# Mutating a nanobody against a Roseobacteraceae AraC/XylS-type protein

The target is an HTH araC/xylS-type domain-containing protein from Roseobacteraceae.

Target sequence: MHRRIDVAELAALAGLSESWLTRAFKQSLGTTPQRWLTQLRVEAAMGLMTDTPMGLAEIAAAVGFADQAHLTRAFRAAQGETPGAWRKARTRVIASNHGSLVQERP

Starting nanobody, numbered sequentially along the chain: QVQLVEYGGGSVQAGGYLRLSCVASGSIAFFAIMGWYRQAPGKERELVASIGSLGRTNYADSVKGRFTISRDNAKNTVYLQMNSLKPEDTAVYYCAALRLGRDPTLYWGQGTQVTVSS

Predicted complex (target, then binder):
């Protein structure tokens, strides 16, 4: 069974209070529904980059970006660096901290 | 195409434990958020707990400290450890999974009955 999810239910599922969501929209300065959804997609992409060997183009599609270029622009805006660079830096940090072999793919 | 199947429901005495699991199968390999809803007789369905792909959890106030959600992304499986169960936890528990994609879509299972007796 399935249905499309509205913004209020999505926010609840993601752990955001309804009052926070109302305040953010009312002020119209800090976030919009689309900007917030883009942030959720970036966070999901980070999870896939950490937990799977999926390539960035596949990740972009899975989290709802039009293509890898779209993911890269949104990710850079949110995180300050490209998805590839972010993933590579996390791989090196994890290897350094644990002293063991880790995932090497972008 | 997506099927969510819940396991682990049943009857237990107050103060007892149950562990629910839910396996997601089908053509979709990734869910951004997985979680559990419940519906008691005569009440509206409520979110019990959710967990994101990075492990960020969210709980209803009524279950905080008693329930623990976890997920295994490789198996597309979500778990709910329910400790210190109370009669008011009696409900049908529904597994839920959010596919982000271009059009965010919530999937849910058929539900499993949890009954907590005094």
């Amino acid at each position: 069974m399935h249905r499309r999810i509205d913004v209020a239910e999505l926010a609840a599922l993601a752990g955001l209070s309804e009052s926070w969501l109302t305040r953010a929209f009312k002020q119209s300065l800090g976030t919009t529904p689309q900007r917030w959804l883009t942030q959720l997609r970036v966070e999901a992409a980070m999870g896939l980059m950490t937990d799977t060997p999926m390539g960035l183009a596949e990740i972009a599609a899975a989290v709802g970006f039009a293509d890898q270029a779209h993911l890269t622009r949104a990710f850079r805006a949110a995180q300050g660096e490209t998805p590839g660079a972010w993933r590579k830096a996390r791989t090196r940090v994890i290897a350094s901290n644990h002293g063991s072999l880790v995932q090497e793919r972008p | 195409q997506v099927q969510l199947v819940e396991y682990g429901g049943g009857s237990v005495q107050a103060g007892g434990y149950l562990r629910l699991s839910c396996v997601a199968s089908g053509s979709i390999a990734f869910f951004a958020i997985m979680g559990w809803y419940r519906q008691a007789p005569g009440k509206e369905r409520e979110l019990v707990a959710s967990i994101g792909s990075l492990g960020r959890t969210n709980y209803a106030d009524s279950v905080k400290g008693r329930f623990t959600i976890s997920r295994d992304n490789a198996k597309n499986t979500v778990y709910l450890q329910m400790n210190s169960l109370k009669p008011e936890d009696t409900a049908v528990y529904y597994c839920a999974a959010l596919r982000l994609g271009r059009d965010p879509t919530l999937y849910w299972g058929q539900g499993t009955q949890v009954t907590v007796s005094s």

All the structures and binding outcomes here come from prediction, and none has been measured.

## Trial 1: Ala32→Pro

Ala32, in the binder's CDR1, only grazes target Ala44. Against the starting design, Ala32→Pro likely ties on binding. The proline ring sits more snugly on Ala44, but apparently adds too little to matter, so the starting sequence remains the working design.

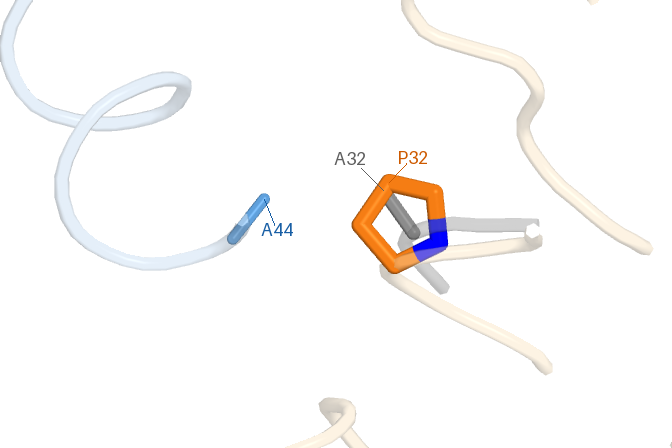
Ala32→Pro beside target Ala44, with the old side chain in gray, the new one in orange and the target in blue. Only one of the repeated predictions is pictured each time, with dashes for its possible hydrogen bonds; the text follows the consensus of the predictions, so the two can differ.

## Trial 2: Arg56→Ile

Arg56, in CDR2, makes glancing contact with target Leu16. The Arg56→Ile variant is predicted to bind about as well as the working design. Isoleucine finds no steady partner, and the arginine seems to have had little to lose in this pose. Arg56 stays.

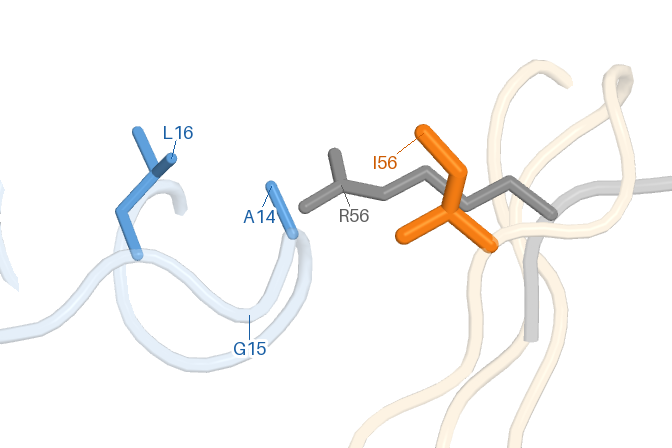
Arg56→Ile near target Ala14, Gly15 and Leu16.

## Trial 3: Leu100→Tyr

Leu100, in CDR3, rests against target Leu40, Arg41 and Val63. Relative to the working design, Leu100→Tyr weakens the predicted association. No reliable pose emerges, though a long aromatic side chain with a polar tip may be a poor fit for this largely nonpolar site. The mutation is dropped.

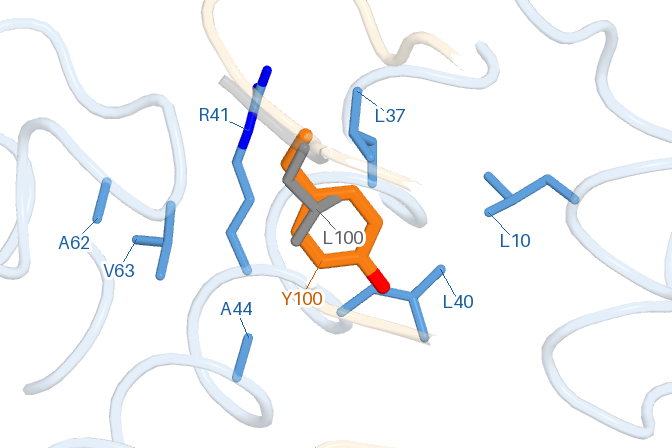
Leu100→Tyr with target residues including Leu40, Arg41 and Val63.

## Trial 4: Pro104→Phe

Pro104, in CDR3, makes a main-chain hydrogen bond with target Ile5 and leans on target Leu37. The Pro104→Phe complex is predicted to be tighter than that of the working design.

Phenylalanine keeps the hydrogen bond and spreads across target Ile5, Asp6, Val7, Leu10 and Leu37. It probably covers hydrophobic surface that proline cannot reach. That seems to outweigh the loss of binder Leu54's contact with target Gly47 and of binder Arg102's backbone hydrogen bond to target Arg41. This variant becomes the working design.

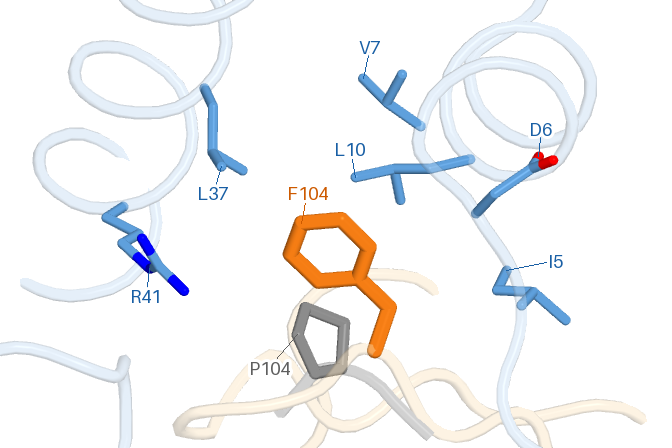
Pro104→Phe among target Ile5, Asp6, Val7, Leu10, Leu37 and Arg41.

## Trial 5: Arg56→Leu and Arg102→Glu

In the current pose, binder Arg56 forms a salt bridge with target Glu43, while Arg102 in CDR3 just brushes target Arg41 and Gly64. Against the working design, the pair likely loses on binding by a wide margin. The complex cannot be placed with confidence. Removing the salt bridge is a plausible cause, but so is the charge reversal at 102, and this trial cannot separate them. Both arginines stay.

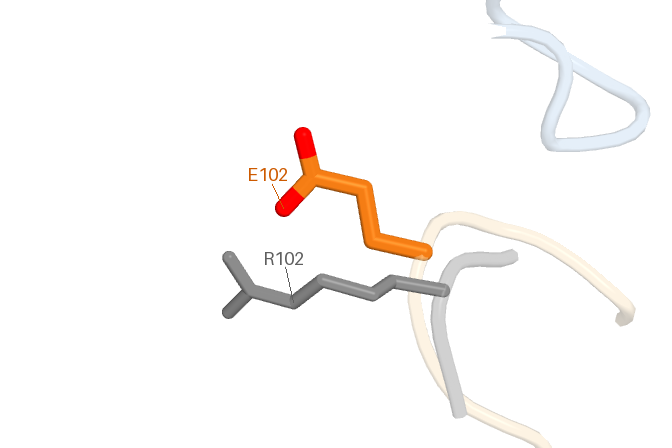
Arg102→Glu, with no target residue close enough to be drawn.

## Trial 6: Thr105→Ser

Thr105, in CDR3, lies against target His2. The Thr105→Ser variant is predicted to be a much weaker binder than the working design, and it has no dependable pose. That is a lot to pay for a methyl group. Threonine's branching may hold this stretch extended along the target's N-terminal strand, but the contacts alone do not explain the size of the loss. Thr105 is kept.

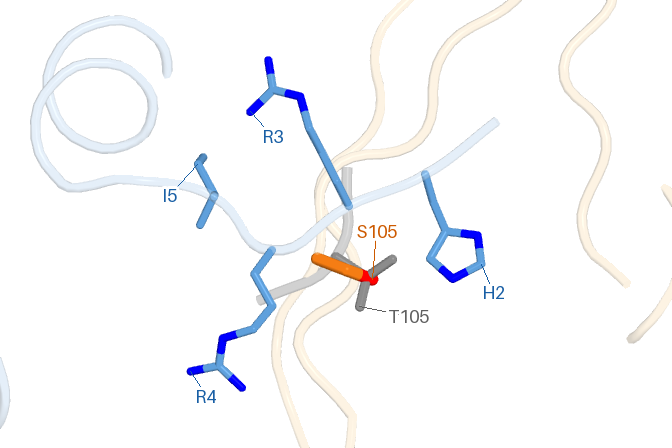
Thr105→Ser alongside target His2, Arg3, Arg4 and Ile5.

## Trial 7: Tyr107→Ile

Tyr107, at the end of CDR3, also contacts target His2. Relative to the working design, Tyr107→Ile greatly weakens the modelled association. There is no trustworthy structure to inspect, but a broad tyrosine ring may cover the histidine in a way that isoleucine cannot. The tyrosine stays.

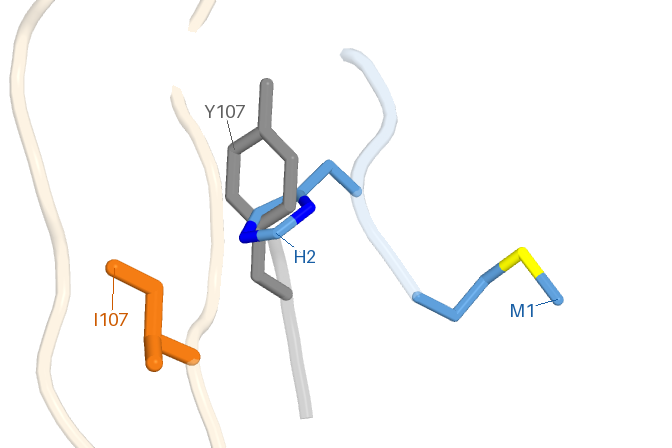
Tyr107→Ile beside target Met1 and His2.

## Trial 8: Leu100→Ile

Binder Leu100 currently touches target Leu40 and Arg41. The Leu100→Ile complex is predicted to be less tight than that of the working design.

Isoleucine touches the same residues, but its surroundings shift. Binder Phe104 picks up target Leu40 and Arg41 and gives up its packing on Ile5. Binder Tyr37 loses target Leu13, and binder Leu54 loses target Glu43. Branching closer to the backbone may disturb the packing among these neighbors. The working design is unchanged.

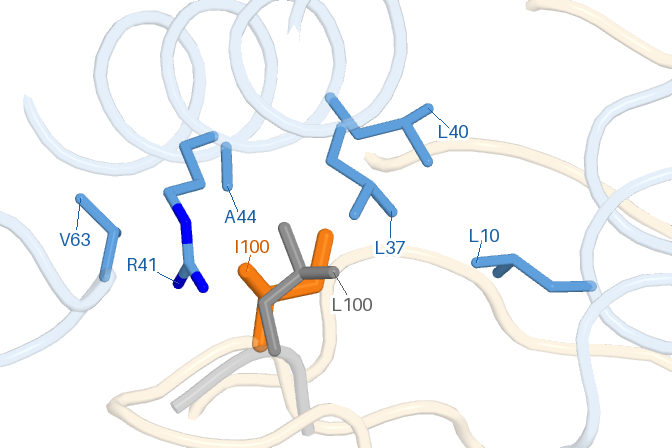
Leu100→Ile with target residues including Leu10, Leu40 and Arg41.

## Trial 9: Gly101→Thr

Gly101, in CDR3, hydrogen-bonds through its backbone to target Arg41. Against the working design, Gly101→Thr likely loses heavily on binding. No convincing pose is found. Glycine allows backbone angles that threonine resists, and the loop may need them to turn here. Gly101 is retained.

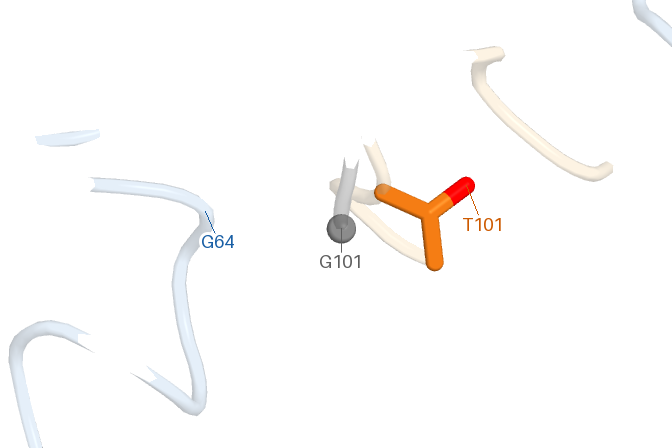
Gly101→Thr near target Gly64.

## Trial 10: Leu98→Ala and Leu100→Ile

In CDR3, Leu98 sits against target Ile5, Leu10 and Leu13, and Leu100 against target Leu40 and Arg41. The double variant is predicted to be a stronger binder than the working design.

Ala98 only skims target Leu10 and Leu13, while Ile100 now reaches Leu10 as well as Leu40 and Arg41. Binder Ser50 stops packing against target Leu13. Since Ile100 alone was unfavorable, Ala98 makes the difference in this pairing, perhaps by leaving room for the isoleucine to settle. Whether Ala98 would help by itself is untested. Both mutations enter the working design.

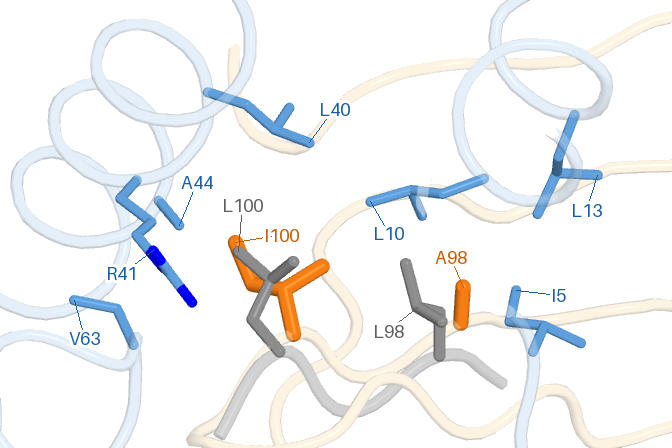
Leu98→Ala and Leu100→Ile with target residues including Ile5, Leu10, Leu13, Leu40 and Arg41.

## Trial 11: Leu106→Gln and Tyr107→His

Leu106, in CDR3, pairs its backbone with target Arg3 and lays its side chain on target Ile5, while Tyr107 contacts target His2. Relative to the working design, these mutations sharply weaken the predicted association.

The local contacts all survive. Farther off, binder Phe30 moves from target Ala44 to Met54, binder Leu47 loses target Leu13, and binder Ser53 loses its hydrogen bond to the backbone of target Glu43. Polar glutamine may be a poor cover for Ile5, and histidine a poor substitute for the larger ring, but neither can be singled out. Both are discarded.

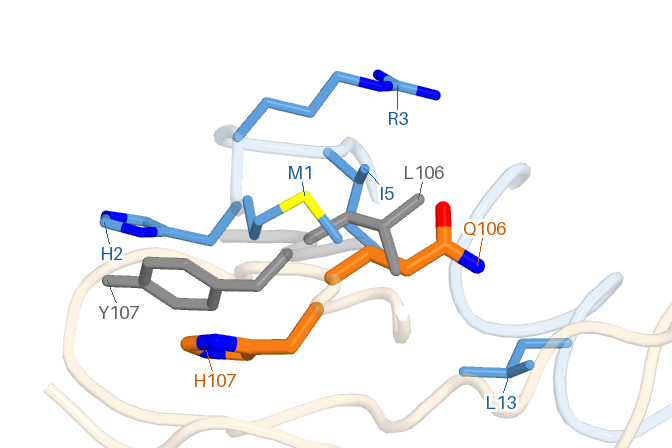
Leu106→Gln and Tyr107→His with target residues including His2, Arg3 and Ile5.

## Trial 12: Ser53→Lys

Ser53, in CDR2, hydrogen-bonds to the backbone of target Glu43. The Ser53→Lys complex is expected to be looser than that of the working design.

Lysine lies along target Glu43 and Gly47 and forms a salt bridge with Asp51. CDR1 also shifts: Ala29 meets target Asp51, Ala32 meets target Leu40, and Phe30 trades target Ala44 for Met54. The new ion pair, on a long, flexible side chain, may not repay the lost hydrogen bond and the rearrangement. Ser53 stays.

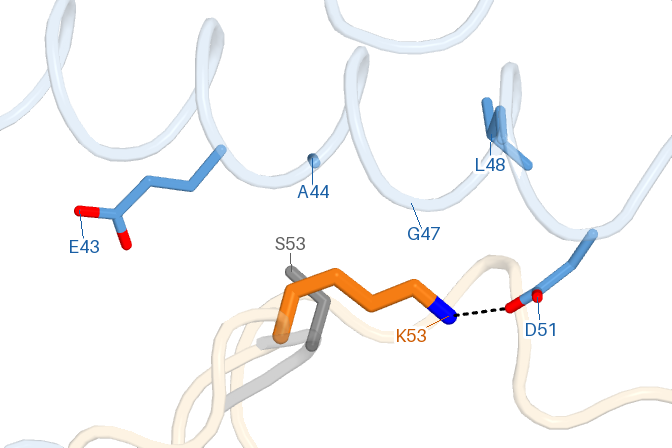
Ser53→Lys with target Glu43, Ala44, Gly47, Leu48 and Asp51.

## Trial 13: Phe30→Leu

Phe30, in CDR1, rests on target Ala44 and Leu48. Against the working design, Phe30→Leu likely wins on binding.

Leucine keeps target Leu48 and contacts Met54 in place of Ala44. Binder Ala32 gains target Leu40, and framework Asn73 packs against target Asp51, although Ser53 loses its hydrogen bond to target Glu43. The smaller side chain may let CDR1 seat more comfortably on this helix. The mutation is carried forward.

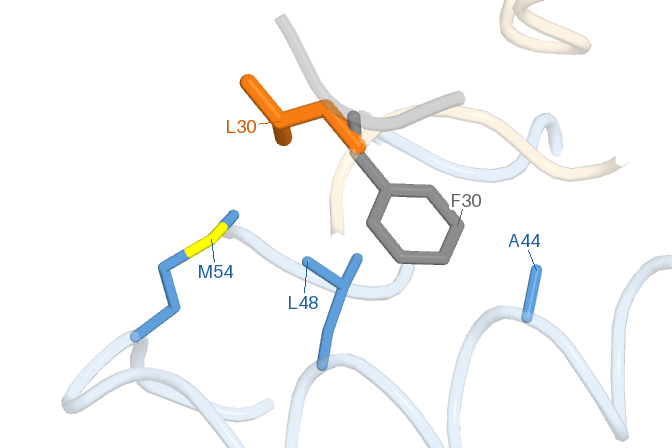
Phe30→Leu with target Ala44, Leu48 and Met54.

## Trial 14: Ile100→Tyr

Binder Ile100 now nestles among target Leu10, Leu40, Arg41 and Val63. The Ile100→Tyr variant is predicted to be a far weaker binder than the working design.

Tyrosine hydrogen-bonds to the backbone of target Leu40 and touches Leu40, Arg41, Ala44 and Val63, but not Leu10. Binder Arg102 and Phe104 gain contacts with target Arg41. In CDR1, however, Leu30 loses target Met54, and Ala32 and Ile33 lose target Leu40. The ring probably crowds that loop away, which fits tyrosine's earlier showing here. Ile100 is kept.

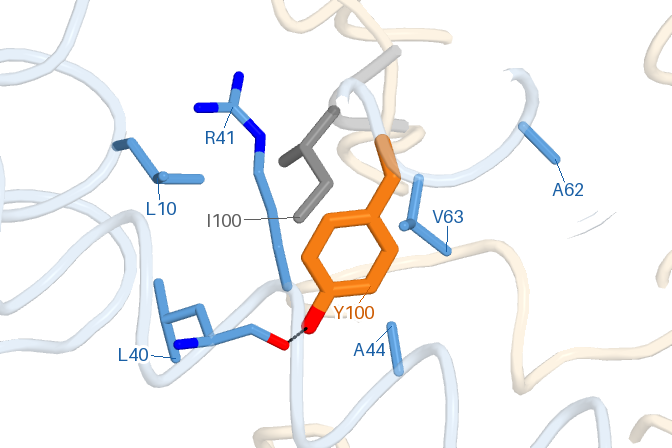
Ile100→Tyr with target residues including Leu10, Leu40, Arg41, Ala44 and Val63.

## Trial 15: Arg56→His

Binder Arg56 still forms its salt bridge with target Glu43. Relative to the working design, Arg56→His weakens the computed association. Histidine, shorter and mostly uncharged, makes no lasting target contact, and framework Arg45 ends up near the like-charged target Arg3. The lost salt bridge is the likely cost, consistent with isoleucine being tolerated when that bridge was absent. Arg56 remains.

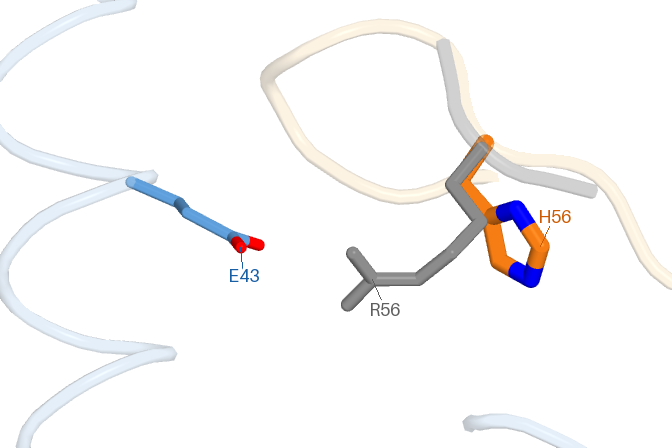
Arg56→His near target Glu43.

## Trial 16: Ile100→Thr

Binder Ile100 contacts target Leu10, Leu40, Arg41 and Val63. The Ile100→Thr complex is predicted to be much less tight than that of the working design.

Threonine keeps Leu10 but exchanges the remaining packing for hydrogen bonds, one from its own backbone to Arg41 and another to the backbone of Val63. Binder Leu30 swaps target Met54 for Gly47, and binder Ser53 bonds to the backbone of target Glu43 and Ala44. These polar gains apparently cannot replace buried hydrocarbon. The mutation is set aside.

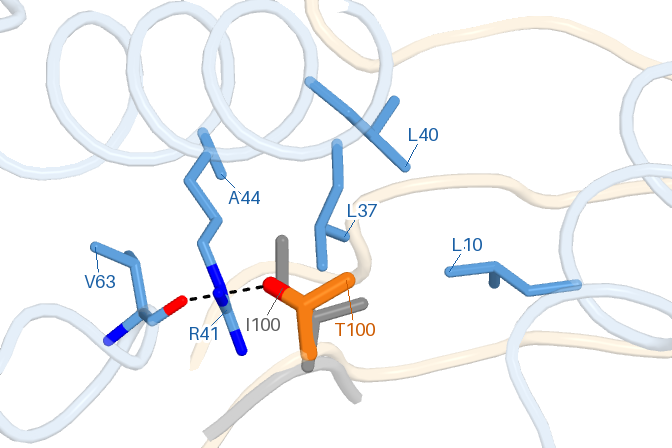
Ile100→Thr with target residues including Leu10, Leu40, Arg41 and Val63.

## Trial 17: Ala98→Met

Binder Ala98 lightly touches target Leu10 and Leu13. Against the working design, Ala98→Met likely loses a great deal on binding. The pose is too uncertain to interpret, but methionine may restore the crowding that removing leucine seemed to relieve beside Ile100. Ala98 stays.

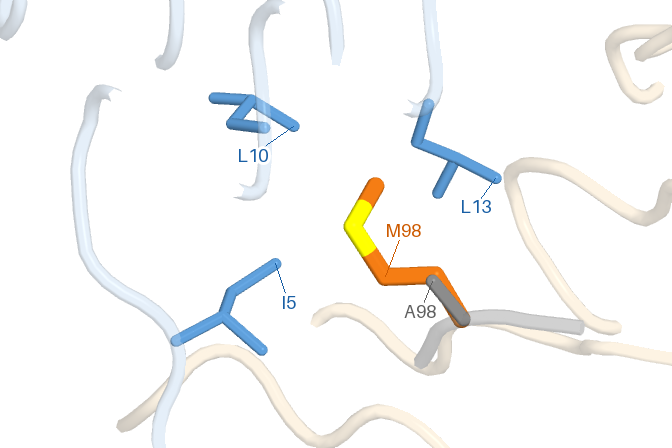
Ala98→Met near target Ile5, Leu10 and Leu13.

## The final design

The best design is the one from trial 13, carrying Phe30→Leu, Leu98→Ala, Leu100→Ile and Pro104→Phe. It is predicted to bind far better than the starting nanobody, and its interface is modelled with confidence.

Final sequence: QVQLVEYGGGSVQAGGYLRLSCVASGSIALFAIMGWYRQAPGKERELVASIGSLGRTNYADSVKGRFTISRDNAKNTVYLQMNSLKPEDTAVYYCAAARIGRDFTLYWGQGTQVTVSS

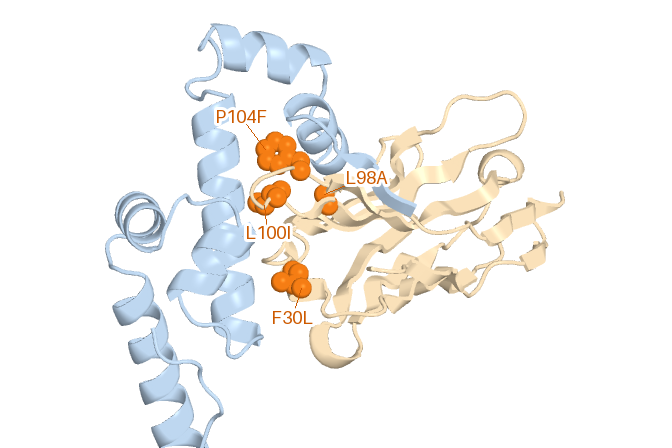
The whole final complex, with the target in pale blue, the binder in pale orange and the side chains that differ from the start as orange spheres.

## What this target wants from a binder

The predictions favor a CDR3 that runs along the target's N-terminal strand and fills the hydrophobic surface between its helices. Binder residues 104, 106 and 108 pair their backbones with target Ile5, Arg3 and Met1, and binder Asp103 forms a salt bridge with target Arg4. Thr105, Leu106 and Tyr107 are best left alone, as is the flexible Gly101.

Position 104 favors a large hydrophobic ring over target Val7, Leu10 and Leu37. Position 100 favors a medium aliphatic side chain against target Leu40, Arg41 and Val63, ideally isoleucine paired with a small alanine at 98.

Outside CDR3, the models prefer leucine to phenylalanine at 30, facing target Leu48 and Met54, and favor arginine at 56 when it can reach target Glu43. Binder Ile33, Tyr37 and Leu47 cover target Leu13, though they were never varied.

Avoid tyrosine or threonine at 100, bulk at 98 beside Ile100, and lysine at 53. At this site, the predictions reward well-fitted nonpolar packing, and an added hydrogen bond or salt bridge does not make up for disturbing it.